The target is the Ricin B lectin domain-containing protein from Phellinidium pouzarii, possibly a single domain of it.

Target sequence: MVALAPVQLSASAVTPTSGNNYIIQNLGTGHVLEDASSITTDGNPIISDAQVSNSASQIWEFLTYPSSVNATVFTIQSLFTSQHESSFLGRGGYVRIDTNTNKLVQGGAPLAWTLVEAAPSLFQLVPFDGVISSDGKLVATDINSAIDTTTPTNNQAQLEVNIESLEQLWTFNSA

Starting minibinder sequence: SLETLFKMVAEDPKGTTAVFEREGDKVVAYLKNEEWKLKLRMPRKKYDKLYIVFESMGVKIIVR

All structures and effects reported here come from computational prediction, not from measurement.

The first trial is W36Y, in the binder's third strand, where Trp36 rests against the target's Pro120. The variant's predicted engagement with the target fades, and the starting design remains the running best. No reliable bound arrangement emerges. Proline rings stack well on aromatic faces, and tyrosine probably offers too small a face here.

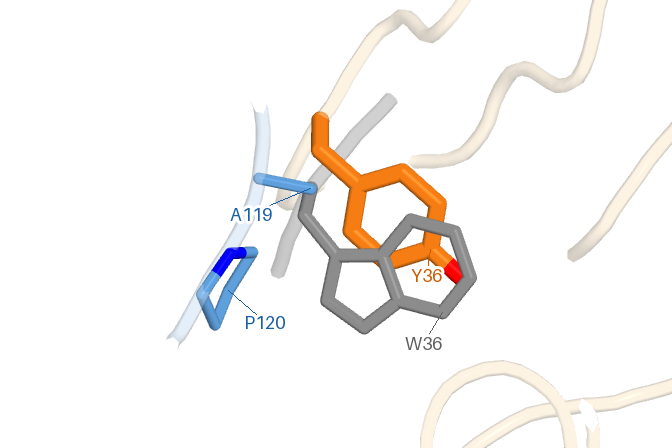
W36Y near the target's Ala119 and Pro120, with the old side chain gray, the new one orange and target residues blue. Throughout, dashed lines are the polar contacts of just the one model drawn; the discussion ignores those that don't recur across predictions.

Next comes V9I, in the binder's first helix, where Val9 has no consistent contact with the target. The variant's interface is predicted to bind worse, and its placement becomes uncertain. Contacts do not explain this, though the added carbon might disturb the binder's own packing.

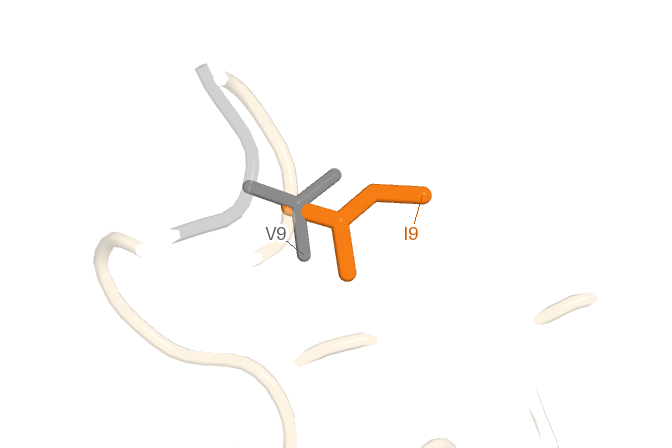
V9I, with no target residue close enough to be drawn.

In the same helix, T4D replaces a threonine that lies against the target's Thr171. One would expect this variant, compared with the running best, to bind much more weakly. It finds no dependable position on the target. Aspartate loses threonine's methyl group and brings a charge near several target leucines, where shedding water is probably costly.

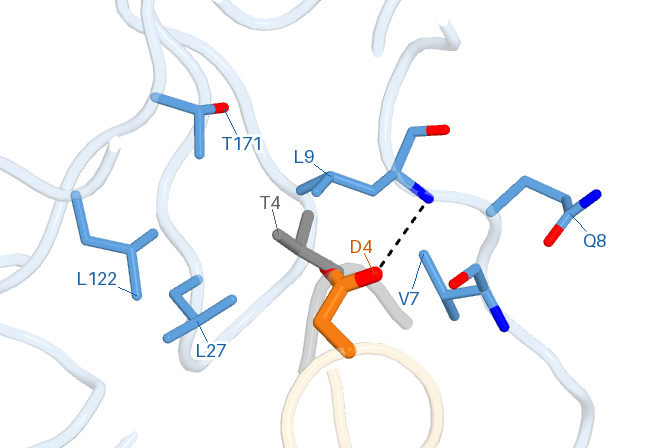
T4D with the target's Leu9, Leu27, Leu122 and Thr171.

L50F changes the binder's second helix, at a leucine with no lasting target contact. Predicted binding with L50F worsens sharply, and the complex is poorly defined. Again no lost contact accounts for it. The bulkier ring may shift binder residues that do meet the target.

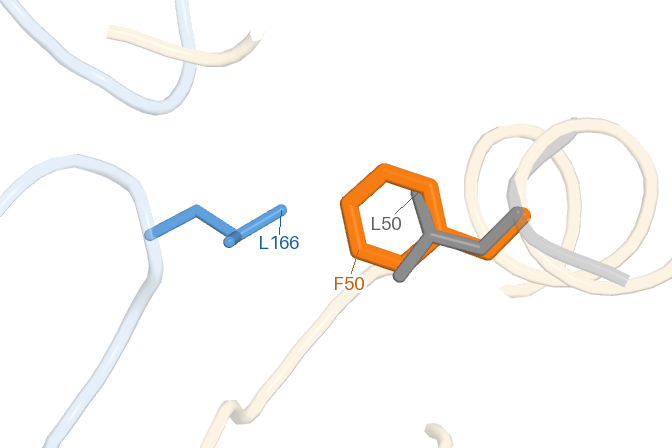
L50F, overlaid on the earlier design's pose, near the target's Leu166.

R41Q takes us back to the third strand. The binder's Arg41 lies against the target's Ile163, hydrogen-bonds to that residue's backbone and forms a salt bridge with Glu164. Its own backbone pairs with those of the target's Glu164 and Leu166. With R41Q, the binder may well bind far less avidly, according to the prediction. No clear binding mode remains. Glutamine can donate hydrogen bonds, but it is shorter and neutral, so it presumably cannot reproduce arginine's hold.

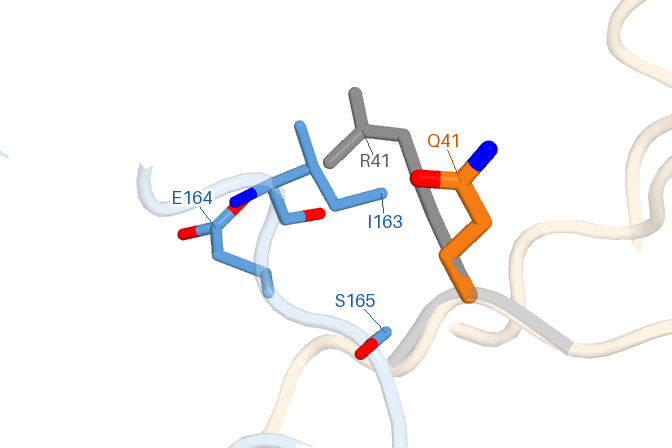
R41Q, overlaid on the earlier design's pose, with the target's Ile163, Glu164 and Ser165.

R41K puts lysine in place of the same arginine, keeping a positive charge for the target's Glu164. My guess from the modelling is that R41K greatly weakens binding. Its docking is unresolved too. Charge alone therefore seems insufficient: arginine's flat guanidinium group can donate hydrogen bonds over a span that lysine's single amine cannot cover.

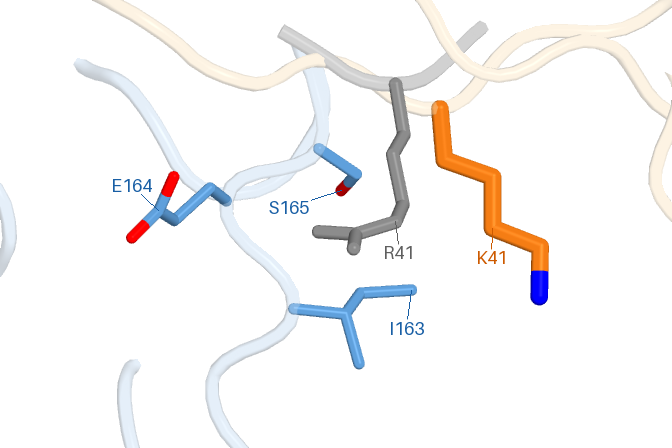
R41K with the target's Ile163, Glu164 and Ser165.

L2H sits at the start of the first helix. The binder's Leu2 touches the target's Asp148 and Leu166, and makes a backbone hydrogen bond with Leu27. The variant's computed engagement with the target fades markedly, leaving no trustworthy picture of its contacts. A flat, polar imidazole is probably a poor substitute for leucine against the nonpolar Leu166.

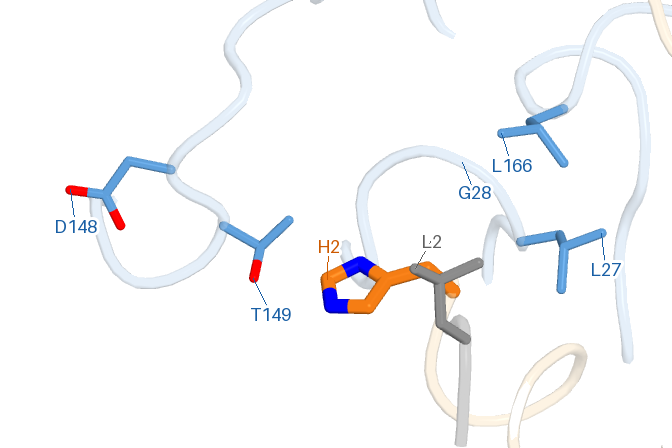
L2H with the target's Leu27, Asp148 and Leu166.

K46N replaces a lysine in the binder's second helix. Lys46 runs along the target's Ile147 and Leu166, hydrogen-bonds to the backbone of Gly28 and forms a salt bridge with Glu167. For this variant, the interface is predicted to bind far worse. The binder has no well-defined seat. Lysine supplies both a nonpolar stem and a charged tip, and short, neutral asparagine likely does neither job.

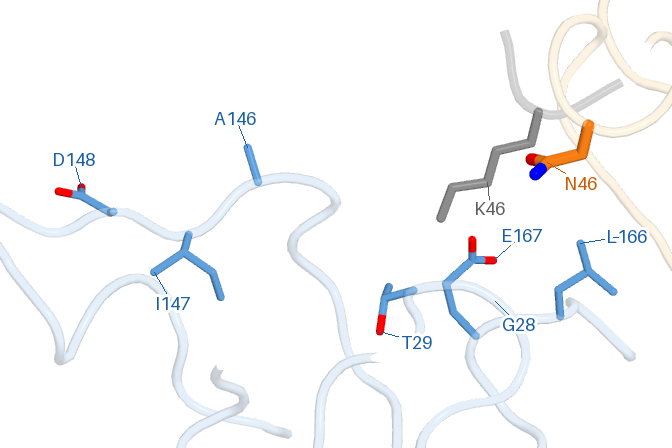
K46N with the target's Gly28, Ile147, Leu166 and Glu167.

R41V places a small, branched side chain where the binder's arginine engages the target's Ile163 and Glu164. One would expect the variant to bind more weakly than the running best, though the drop is smaller than with glutamine or lysine. Its placement is again doubtful. Valine cannot make arginine's polar side-chain contacts, but its preference for strands may help preserve the backbone shape.

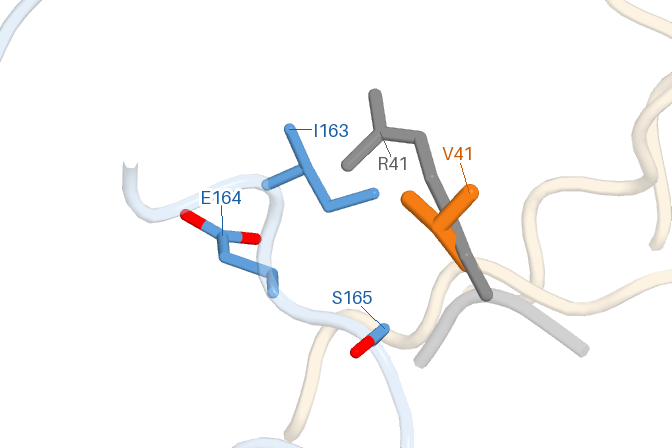
R41V with the target's Ile163, Glu164 and Ser165.

P43D lies in the binder's loop just before the second helix, where Pro43 makes no regular contact with the target. Predicted binding with P43D improves, and this variant becomes the running best. Asp43 makes no regular contact either, so the interface offers no direct explanation. Aspartate often caps the beginning of a helix, and it may steady the one carrying the binder's Lys46.

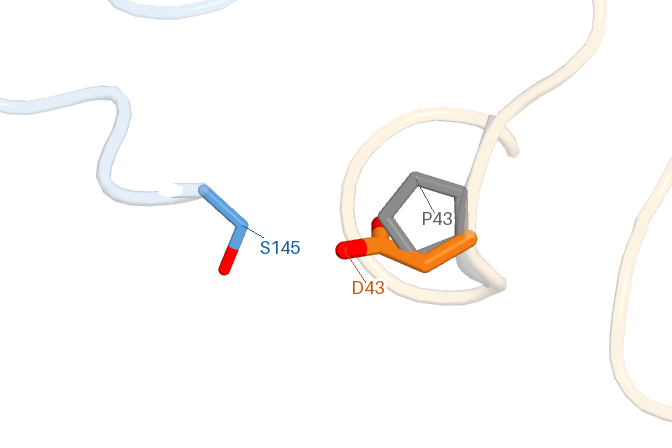
P43D near the target's Ser145.

With Asp43 carried forward, L5I alters a first-helix leucine that only grazes the target's Leu27. The prediction is that this binder may well bind much less avidly. No convincing complex forms. Such a marginal contact hardly explains the loss; isoleucine branches next to the backbone and may fit the helix or its packing less well.

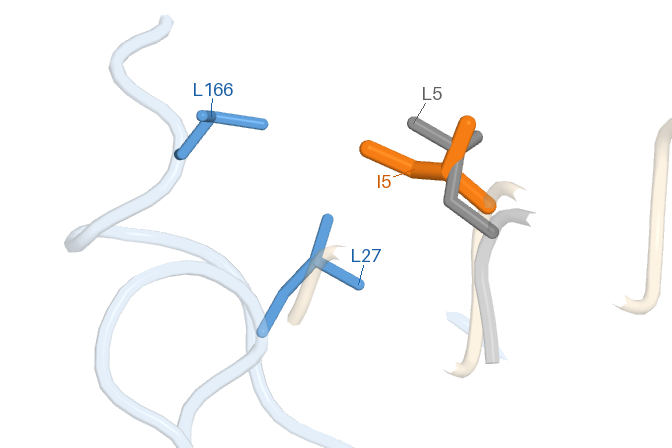
L5I, overlaid on the earlier design's pose, near the target's Leu27.

L40R is in the third strand, where the binder's Leu40 leans on the target's Leu166. My guess, going by the computation, is that L40R weakens binding severely. Where the variant sits is unclear. Although the target's Glu164 is close, so are several of its leucines, and a long, charged side chain is probably hard to bury among them.

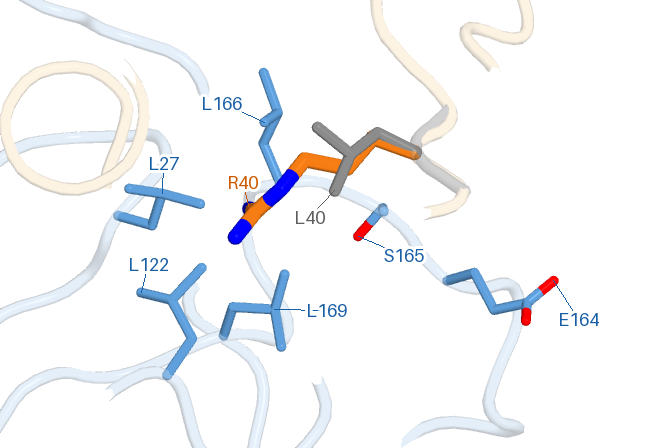
L40R, overlaid on the earlier design's pose, with the target's Leu27, Leu122, Glu164, Leu166 and Leu169.

S1Y changes the binder's N-terminal residue, whose backbone hydrogen-bonds with that of the target's Asn26. The variant's modelled engagement with the target fades. Tyr1 now lies on the target's Gly30, and the binder's Thr4 gains contact with Leu122, but the bond to Asn26 disappears. The ring may pull the terminus out of position, at a cost the new packing does not repay.

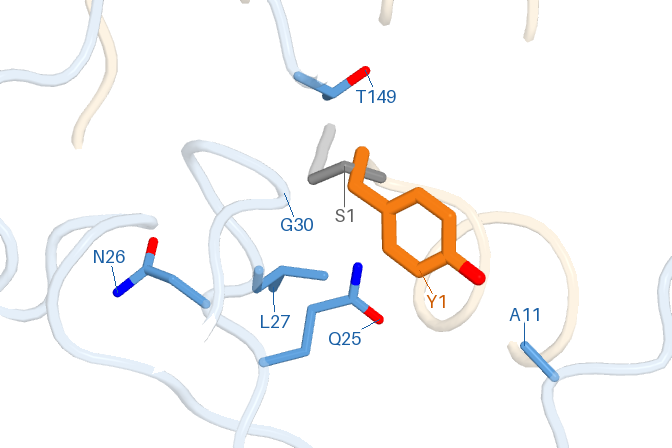
S1Y with the target's Asn26, Leu27 and Gly30.

L2I swaps the binder's Leu2 for its isomer. In the running best, this leucine touches the target's Leu166 and bonds through its backbone to Leu27. The variant's interface is predicted to bind worse. Ile2 keeps both interactions, so the cause is probably a subtler matter of shape. Since histidine fares worse still, the position seems to prefer nonpolar character, and leucine's branching in particular.

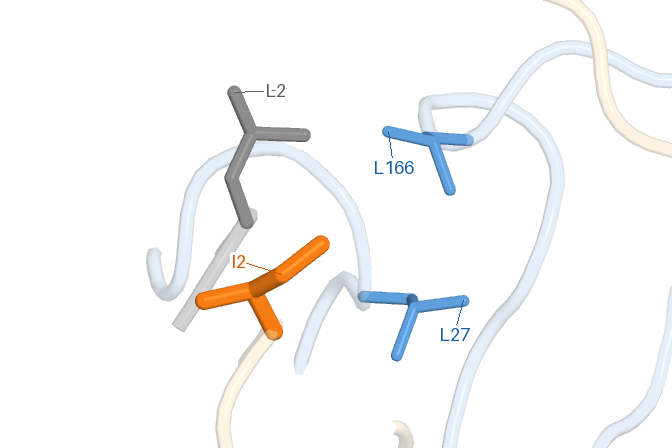
L2I with the target's Leu27 and Leu166.

L5F introduces an aromatic ring where the binder's Leu5 brushes the target's Leu27. One would expect this variant to bind far more weakly than the running best. It has no reliable bound geometry. Isoleucine and phenylalanine are both hydrophobic, so their shared outcome suggests that this spot is closely fitted to leucine's shape, perhaps within the binder itself.

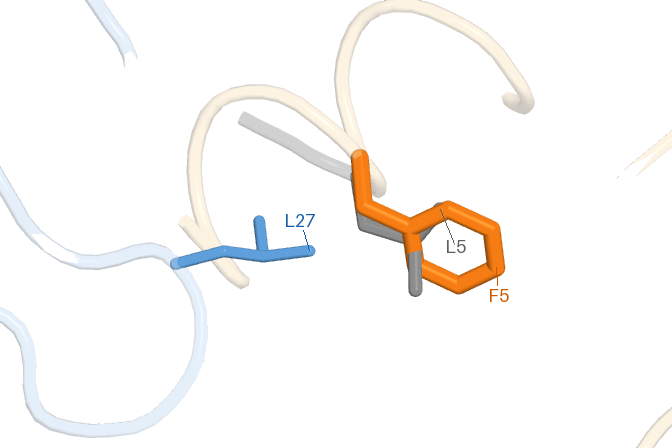
L5F, overlaid on the earlier design's pose, near the target's Leu27.

L40V shortens the binder's third-strand leucine that meets the target's Leu166. Predicted binding with L40V improves greatly, and the variant becomes the running best. Val40 still meets Leu166, while the binder's Thr4 gains contact with the target's Leu27 and its Lys46 adds a hydrogen bond to the backbone of the target's Ala146. A compact, strand-favoring side chain may let the whole binder settle closer, which also fits the poor result with arginine.

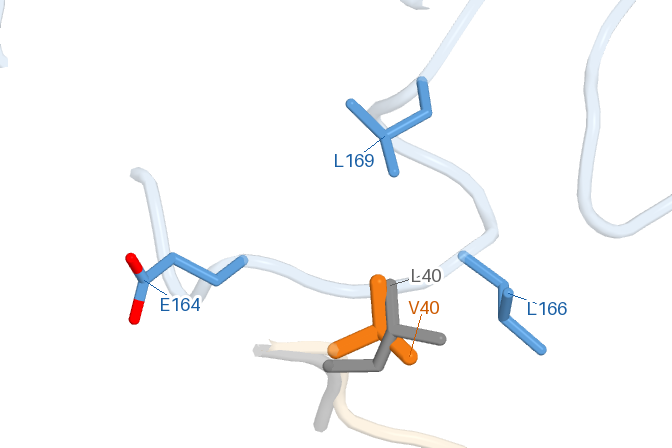
L40V with the target's Glu164, Leu166 and Leu169.

The best design overall carries P43D and L40V. Its modelled interface is confident, and its predicted binding is far better than that of the starting design.

Final sequence: SLETLFKMVAEDPKGTTAVFEREGDKVVAYLKNEEWKLKVRMDRKKYDKLYIVFESMGVKIIVR

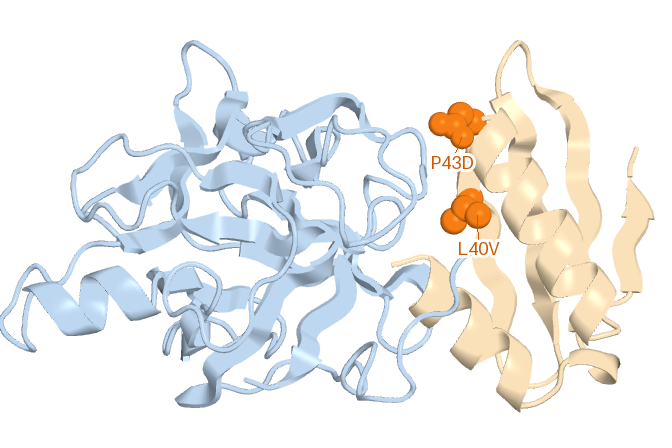
The final complex, with the target pale blue, the binder pale orange and the side chains changed by P43D and L40V as orange spheres.

The predictions favor a binder that surrounds the target's Leu166 with well-fitted nonpolar groups: leucine at binder position 2, a compact valine at 40, and the stem of Lys46. Met42 joins them, though it is untested. Around this patch, they favor long, basic side chains that reach both an acid and the target's backbone. The binder's Arg41 does this with Glu164 and Ile163, and its Lys46 with Glu167, Gly28 and Ala146. Tryptophan at binder position 36 is preferred against the target's Pro120, as is threonine at 4 against Leu27 and Thr171. A small serine at 1 preserves backbone bonding to the target's Asn26. Among binder positions with little or no target contact, the predictions favor Asp43, Leu5, Val9 and Leu50.

They argue against charged or strongly polar replacements at binder positions 2, 4 and 40, against shortening Arg41 or Lys46, and against added bulk at 1, 5, 9 and 50. Even conservative replacements, such as lysine for Arg41 or isoleucine for Leu2 or Leu5, lower predicted binding, so this target appears to ask for the right shape as well as the right chemistry.